Side-chain swaps in an antibody designed against a bacterial nucleotidyltransferase

The target was a bacterial nucleotidyltransferase: MGKREIFQYIRENKPELEERFAVGKLGLFGSFVREEETAGSDIDLLVSFRREIDLFHFLELKNFLEDHLGKEVDLVMESALKPEIGKRILSEVEYV

The starting binder was an antibody Fv, a pair of variable domains: VH: QVQLQESGPGLVKPSQTLSLTCSFSGFSATDPVYGVGWIRQPSGKGLEWLAYIRGDDKEFYNPSLKSRLTISKDTSKNQVSLKITSVTAADTAVYFCARSSHEGFDYWGQGTLVTVSS VL: DIQMTQSTSSLSASVGDRVTITCRASQRISGFLAWYQQKPGKAVKLLIYYTSNLLSGVPSRFSGSGSGTDYTLTISSLQQEDFATYFCQQINRGPLTFGQGTKLEIK

Computed backbone of the complex, before any changes:
Amino acid sequence: MGKREIFQYIRENKPELEERFAVGKLGLFGSFVREEETAGSDIDLLVSFRREIDLFHFLELKNFLEDHLGKEVDLVMESALKPEIGKRILSEVEYV
Amino acid sequence: QVQLQESGPGLVKPSQTLSLTCSFSGFSATDPVYGVGWIRQPSGKGLEWLAYIRGDDKEFYNPSLKSRLTISKDTSKNQVSLKITSVTAADTAVYFCARSSHEGFDYWGQGTLVTVSS
Amino acid sequence: DIQMTQSTSSLSASVGDRVTITCRASQRISGFLAWYQQKPGKAVKLLIYYTSNLLSGVPSRFSGSGSGTDYTLTISSLQQEDFATYFCQQINRGPLTFGQGTKLEIK
């Protein structure tokens, strides 16, 4: 599973992500967006939400994505980005 | 002001069910942005998350303890309860309830000691 | 499960010192890490969420940093009221797990 397959999955499931999990934007970054992943690479996703969420809402979404993608997902909340690392992530992220 | 207060039996015999109640004020019991969780601390040890119930009544349990735990909420009384079945000495701890938000467990009760002893 | 390790269980320091407390996760947690302060007889306080965000009302001498698996809490100039036990917690994956704690004691 690579970059194109991940985008396909997210696109096909966007309505459920939006309706059930209040996802606003979801983007791919890291090794998968650069097509440099190895067999052990986690899928790096950047997320924003359309409303305030609680702690366990984030965990539910992460588990949902992992179950459907069959790999570990490193889910990063856009509002939690630090300035320095955030600039790097935002420069490479590709949104669906 | 957000406040939480635990109440419990103090002493429970092995094999019995431990029942704890968290009474809270200062936030909505039904707002899904918030929830109430239970955390415990055995003497001289670290903190262990047990369970959490969200304002929309979704329940989350620590999988290592799930078969023994039941969390519930009484919205009209602003109370959250935790039951732990079949207790042993390993369940001796200070039990805390805490509110969660997107930030984490931002308000805690002062804790209640429960000792499991014959 | 993600294990959180605070390799130092007890740390001695004096008022005015700069103190750093470390926390390591068994796998990457993407900055979803909180720091708590616990004093005997008092409610536990959340200090920092998402690695570096200071909760309102927490003194600015507290700061957090880190990424990946390695995280730190820093107190830039230790005050008398800062002697307490400090816990990290990962909030990246259930079950939510805490470090064992670091007790900060007066020298």
């Amino acid at each position: 599973m690579g970059k194109r397959e991940i985008f396909q999955y997210i696109r096909e499931n966007k309505p459920e992500l939006e309706e059930r999990f209040a996802v606003g934007k979801l983007g791919l970054f890291g090794s998968f967006v650069r097509e440099e992943e190895t067999a052990g690479s986690d899928i790096d996703l950047l997320v924003s939400f359309r409303r305030e969420i609680d702690l366990f809402h984030f965990l539910e979404l992460k588990n949902f994505l992992e179950d459907h993608l069959g790999k570990e997902v490193d889910l990063v909340m856009e509002s939690a980005l630090k300035p320095e690392i955030g600039k790097r992530i935002l420069s490479e992220v590709e949104y669906v | 002001q957000v406040q939480l207060q635990e109440s419990g039996p103090g002493l429970v015999k092995p094999s019995q069910t431990l029942s704890l109640t968290c009474s809270f004020s200062g936030f909505s019991a039904t707002d899904p942005v918030y929830g109430v969780g239970w955390i415990r601390q055995p003497s001289g040890k670290g903190l262990e998350w047990l369970a959490y119930i969200r304002g929309d009544d979704k329940e989350f349990y620590n999988p290592s303890l799930k078969s023994r735990l039941t969390i519930s909420k009484d919205t009209s009384k602003n109370q959250v309860s935790l039951k732990i079945t079949s207790v042993t000495a390993a369940d001796t701890a200070v039990y805390f309830c805490a509110r969660s938000s997107h930030e984490g467990f931002d308000y805690w009760g002062q804790g209640t000691l429960v000792t499991v002893s014959s | 499960d993600i294990q959180m390790t605070q390799s130092t269980s007890s740390l001695s320091a004096s008022v005015g010192d700069r103190v750093t407390i470390t926390c390591r996760a068994s796998q990457r947690i993407s900055g979803f890490l909180a720091w708590y302060q616990q004093k005997p007889g008092k409610a536990v306080k959340l200090l920092i969420y998402y690695t570096s965000n200071l909760l309102s009302g927490v003194p600015s001498r507290f700061s957090g940093s880190g990424s990946g698996t390695d995280y730190t809490l820093t107190i830039s100039s230790l005050q008398q009221e800062d002697f307490a036990t400090y816990f990290c917690q990962q909030i990246n994956r259930g079950p939510l797990t805490f470090g064992q704690g670091t007790k900060l004691e007066i020298k």

Residues are numbered sequentially along each chain, not by an antibody convention. Nothing here was measured in a laboratory; structures and binding outcomes alike were computed.

The site centered on a target helix carrying hydrophobic L55, F56 and L59, flanked by acidic D54 and E60, with more acids at E66, E72 and D74. Heavy-chain aromatic rings gathered around target F56, the third light-chain loop lay against the helix, and basic side chains from both chains paired with the acids.

The first candidate was heavy-chain Y52F, in the second binding loop, where the tyrosine hydrogen-bonded to target D54 and rested against F56. It underperformed the start in silico, and no reliable bound arrangement emerged. Phenylalanine keeps the ring but lacks the hydroxyl, so the bond to D54 probably mattered. The start remained the incumbent, the best design so far.

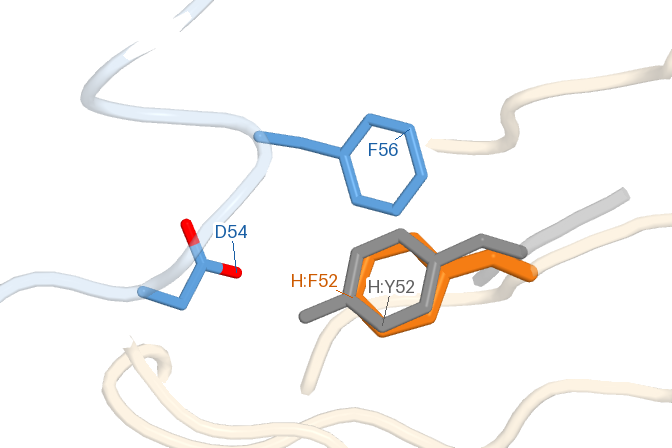
Heavy-chain Y52F, with the old side chain in gray, the new one in orange, and target D54 and F56 in blue. Only one of the repeated predictions is pictured each time, with dashes for its possible hydrogen bonds; the text counts only contacts that most of the models share.

Next, heavy-chain S100K was paired with light-chain Q27I. The serine, in the third loop, only grazed target D54, and the glutamine had no consistent target partner. The pair came out behind in the prediction. The complex was too uncertain to read contacts from; lysine may have crowded the interface, but neither swap could be blamed alone.

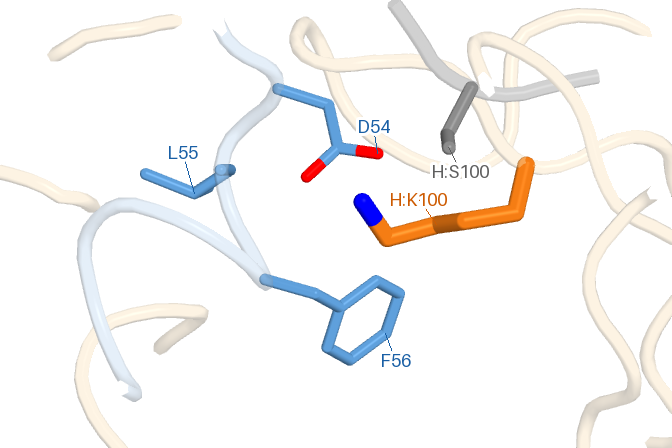
Heavy-chain S100K beside target D54, L55 and F56.

Heavy-chain D57G/H102D replaced a second-loop aspartate that made no lasting target contact and a third-loop histidine that brushed target I53, D54 and L55. The calculation disfavored this candidate and could not place it with confidence. A new carboxylate near target D54 might have been repelled, though the glycine could also have loosened its own loop.

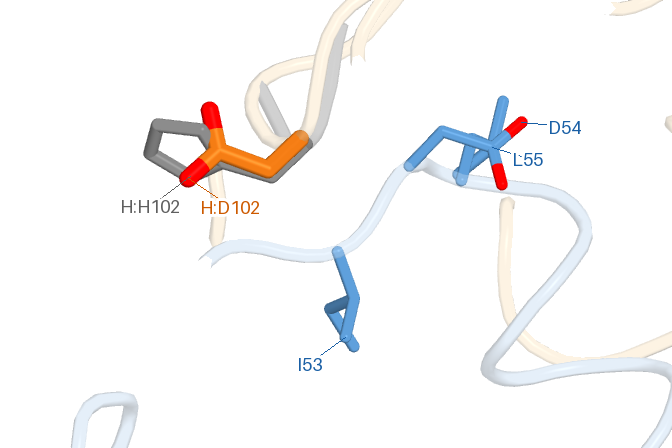
Heavy-chain H102D, overlaid on the earlier design's pose, with target I53, D54 and L55.

Light-chain I91T/G94L changed two third-loop positions: the isoleucine lay against target L55, while the glycine hardly reached L59. This candidate outperformed the start in silico and became the incumbent. The threonine kept the L55 contact, and the leucine met both F56 and L59. Covering more of that hydrophobic surface was a plausible benefit, although the swaps were never separated.

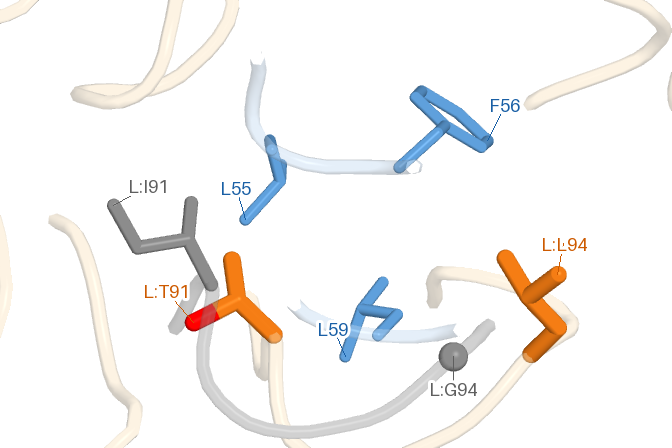
Light-chain I91T/G94L with target L55, F56 and L59.

Heavy-chain V33G removed a first-loop side chain that leaned on target E52. It came out far ahead in the prediction and was carried forward. The glycine made a backbone-to-backbone hydrogen bond with target D54, and heavy-chain H102 gained another with target I53. Heavy-chain P32 and Y52 also settled against target R51 and D54, respectively. Losing the branched valine probably let the two backbones draw closer.

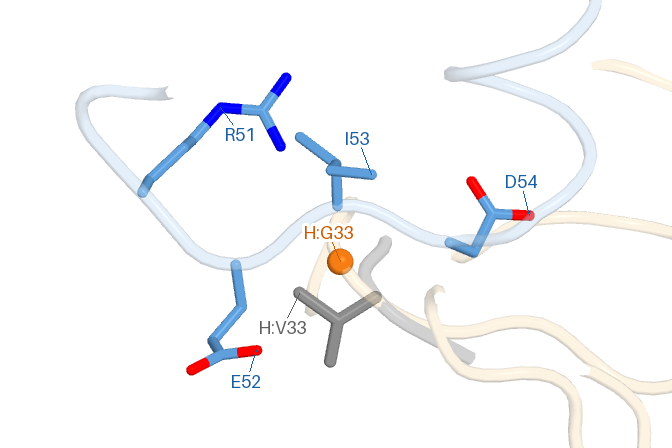
Heavy-chain V33G along target R51, E52, I53 and D54.

Heavy-chain S100R replaced a serine that now lightly touched target D54, L55 and F56. The calculation strongly disfavored it, yielding no dependable complex. Arginine might seem a natural partner for D54, but there was probably too little room for so long a side chain.

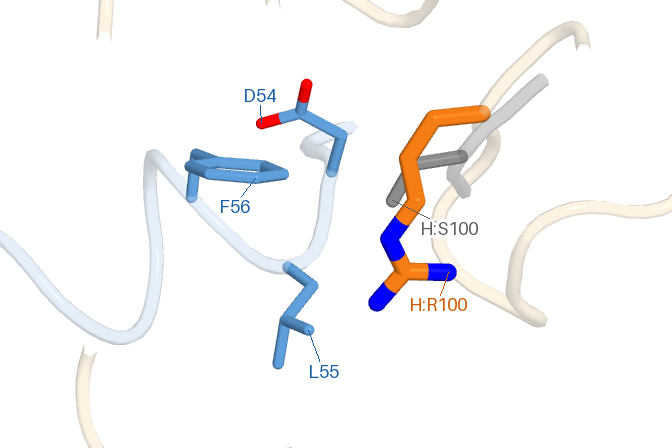
Heavy-chain S100R near target D54, L55 and F56.

In heavy-chain H102V, the outgoing histidine shared a backbone hydrogen bond with target I53 and nestled against I53 and M77. The prediction was about level, so the incumbent stayed. Valine preserved those contacts and added one with target D54, while heavy-chain G33 lost its bond to that residue. A bond made through the backbone does not require a histidine ring, which may explain the tolerance.

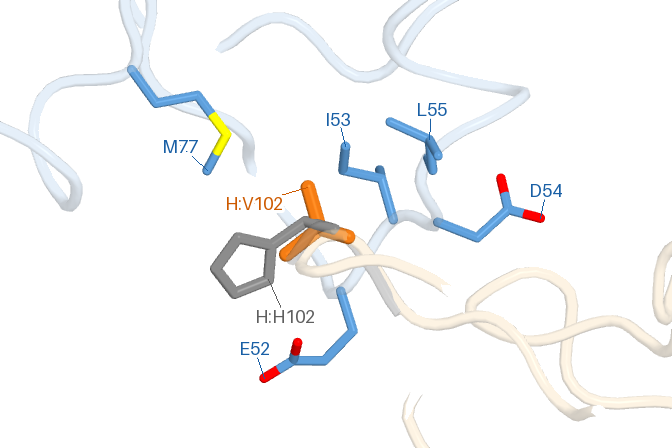
Heavy-chain H102V with target E52, I53, D54, L55 and M77.

Heavy-chain P32Q exchanged the first-loop proline that rested on target R51. It neither outperformed nor underperformed in silico to any clear degree, and was not kept. Glutamine hydrogen-bonded to R51 through both backbone and side chain, and heavy-chain Y34 gained a bond to target E52. However, heavy-chain R54 lost its salt bridge to target D54, perhaps cancelling the gains.

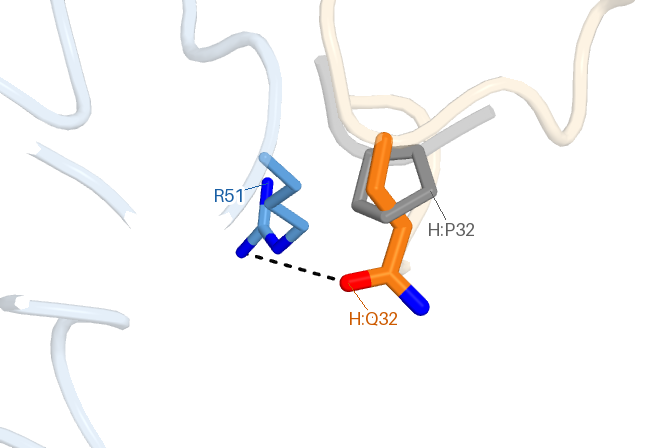
Heavy-chain P32Q next to target R51.

Heavy-chain Y52F/G104R revisited the tyrosine, which bonded to target D54 and lay against D54 and F56, together with a third-loop glycine that skimmed L55. The candidate came out far behind in the prediction. Phenylalanine kept the ring contacts without the hydrogen bond, and arginine still scarcely met L55. The backbone bond to target L55 shifted from heavy-chain S101 to H102, which stopped pressing on target I53. Both the missing hydroxyl and a disturbed loop may have contributed.

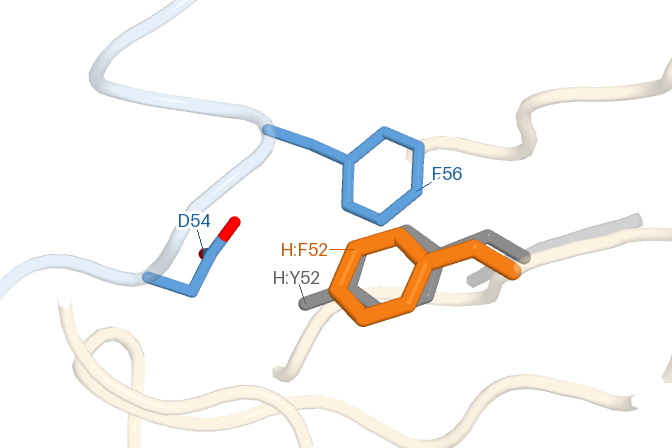
Heavy-chain Y52F with target D54 and F56.

Light-chain F32K replaced a first-loop ring that sat against target F58 and K62 in the incumbent. It was strongly favored by the calculation and became the new incumbent. The lysine formed a salt bridge with target D74 and a hydrogen bond to the backbone of L75, while light-chain N92 gave up a hydrogen bond to target K62. A flexible, positively charged side chain apparently gained more from this acidic strand than the ring had from its neighbors.

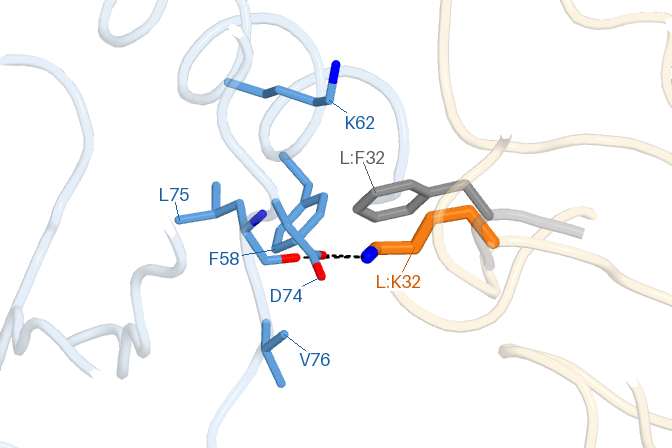
Light-chain F32K among target F58, K62, D74, L75 and V76.

Light-chain L94P/L96K altered two leucines, the first touching target F56 and L59, the second L55 and F56. The pair underperformed by a wide margin in silico, and its position on the target was uncertain. Proline could have distorted the loop, and burying a lysine against hydrophobic residues is usually costly, but their separate effects were unknown.

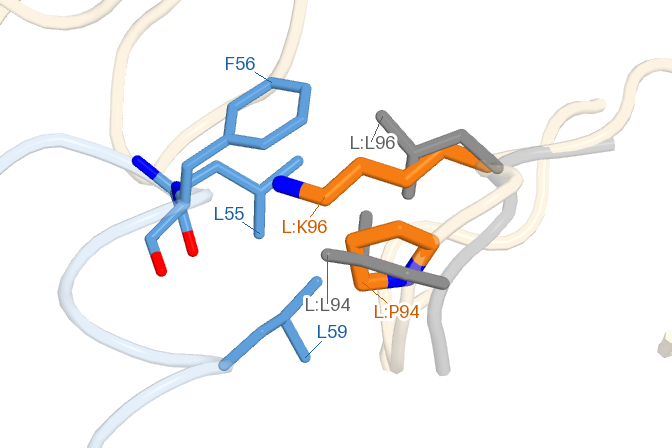
Light-chain L94P/L96K, overlaid on the earlier design's pose, with target L55, F56 and L59.

Light-chain R93K changed an arginine that formed salt bridges with target E66 and E72 while sitting close to positively charged K62. The calculation had no clear preference, and arginine stayed. Lysine kept only the E72 bridge but no longer had the close approach to K62, so reduced repulsion may have offset the lost attraction.

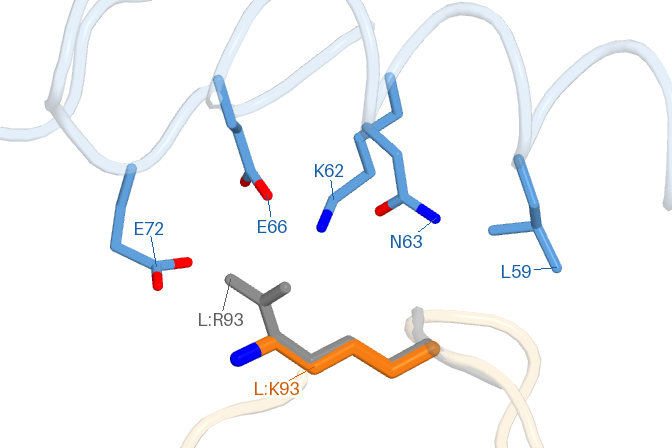
Light-chain R93K with target L59, K62, N63, E66 and E72.

Heavy-chain G104Y put a ring in place of the glycine at the edge of target L55. It came out behind the incumbent in the prediction. Tyrosine made only glancing contact with L55. Elsewhere, heavy-chain K58 and light-chain Y50 picked up contacts with target E60 and V76, respectively, but heavy-chain H102 lost its packing against target I53. The same loss had accompanied arginine here, suggesting that bulk unsettled the loop.

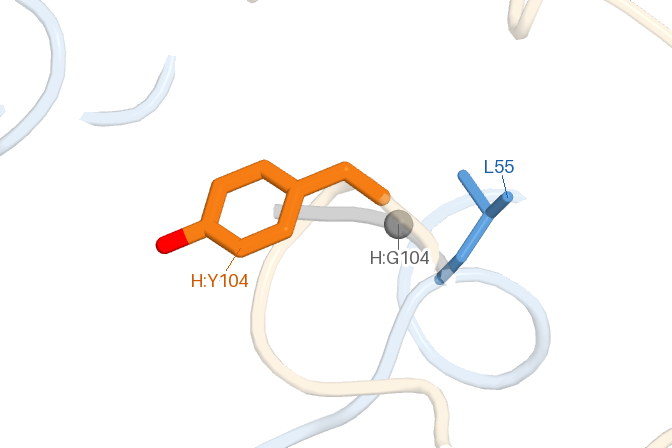
Heavy-chain G104Y beside target L55.

Heavy-chain F60Y added a hydroxyl to a second-loop ring that contacted target F56 and E60. The result was roughly a tie in silico, leaving the incumbent in place. Tyrosine stayed on F56 and hydrogen-bonded to E60, but target D54 lost its backbone bond to heavy-chain G33 and its packing with heavy-chain R54. The trade was apparently even.

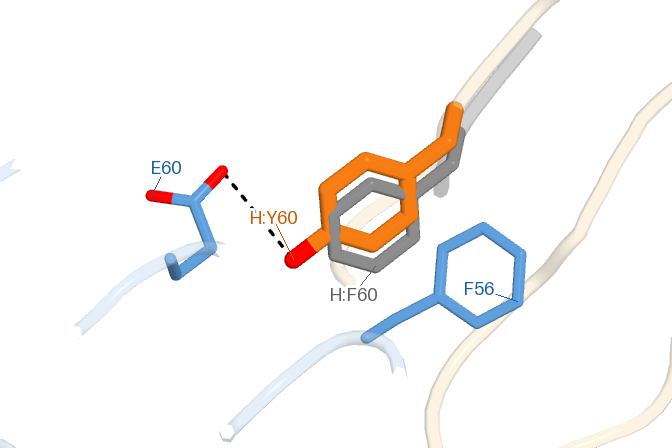
Heavy-chain F60Y with target F56 and E60.

Heavy-chain S100H returned to the serine lying just within reach of target D54, L55 and F56. It was heavily disfavored by the calculation. Histidine pressed against L55 and F56, while the backbone bond between heavy-chain G33 and target D54 disappeared. That bond had also vanished in level candidates, so its loss alone did not explain the drop. Crowding would fit all three larger residues tried here.

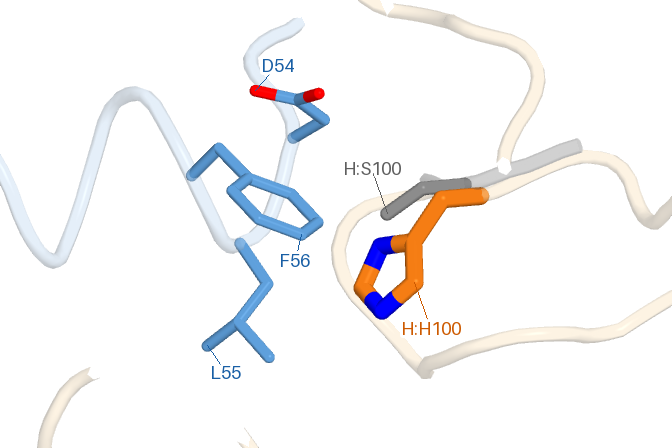
Heavy-chain S100H near target D54, L55 and F56.

The best design overall combined heavy-chain V33G with light-chain F32K/I91T/G94L: VH: QVQLQESGPGLVKPSQTLSLTCSFSGFSATDPGYGVGWIRQPSGKGLEWLAYIRGDDKEFYNPSLKSRLTISKDTSKNQVSLKITSVTAADTAVYFCARSSHEGFDYWGQGTLVTVSS VL: DIQMTQSTSSLSASVGDRVTITCRASQRISGKLAWYQQKPGKAVKLLIYYTSNLLSGVPSRFSGSGSGTDYTLTISSLQQEDFATYFCQQTNRLPLTFGQGTKLEIK

It came out far ahead of the start in the prediction, with a confidently modelled interface.

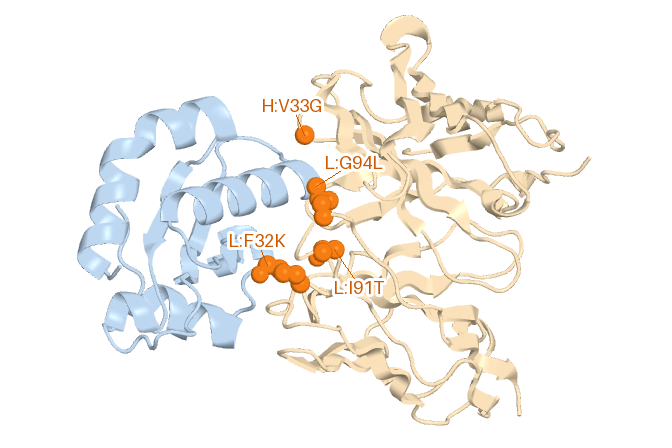
The whole final complex, with the target in pale blue, the binder in pale orange and the side chains that differ from the start as orange spheres.

Against this target, the predictions favored a hydrophobic cover over L55, F56 and L59, built from aromatic heavy-chain W49, Y52, F60 and F105 and leucines at light-chain 94 and 96. Around it they favored positive charges facing acids: light-chain K32 at target D74, arginine or lysine at light-chain 93 near target E72, and heavy-chain R54 and K58 at the target's D54 and E60 patch. They also favored a close fit along target I53 to L55, with glycine at heavy-chain 33, the hydroxyl of heavy-chain Y52, and backbone bonds from heavy-chain 101 and 102.

Heavy-chain 32, 60 and 102 tolerated glutamine, tyrosine and valine, respectively, without predicted gain. The changes to avoid, by these calculations, were bulk at heavy-chain 100 or 104 and loss of the hydroxyl at heavy-chain 52. On the weaker evidence of paired swaps, the predictions also favored keeping acid out of heavy-chain 102, and proline and charge out of the light-chain leucine positions that covered the helix.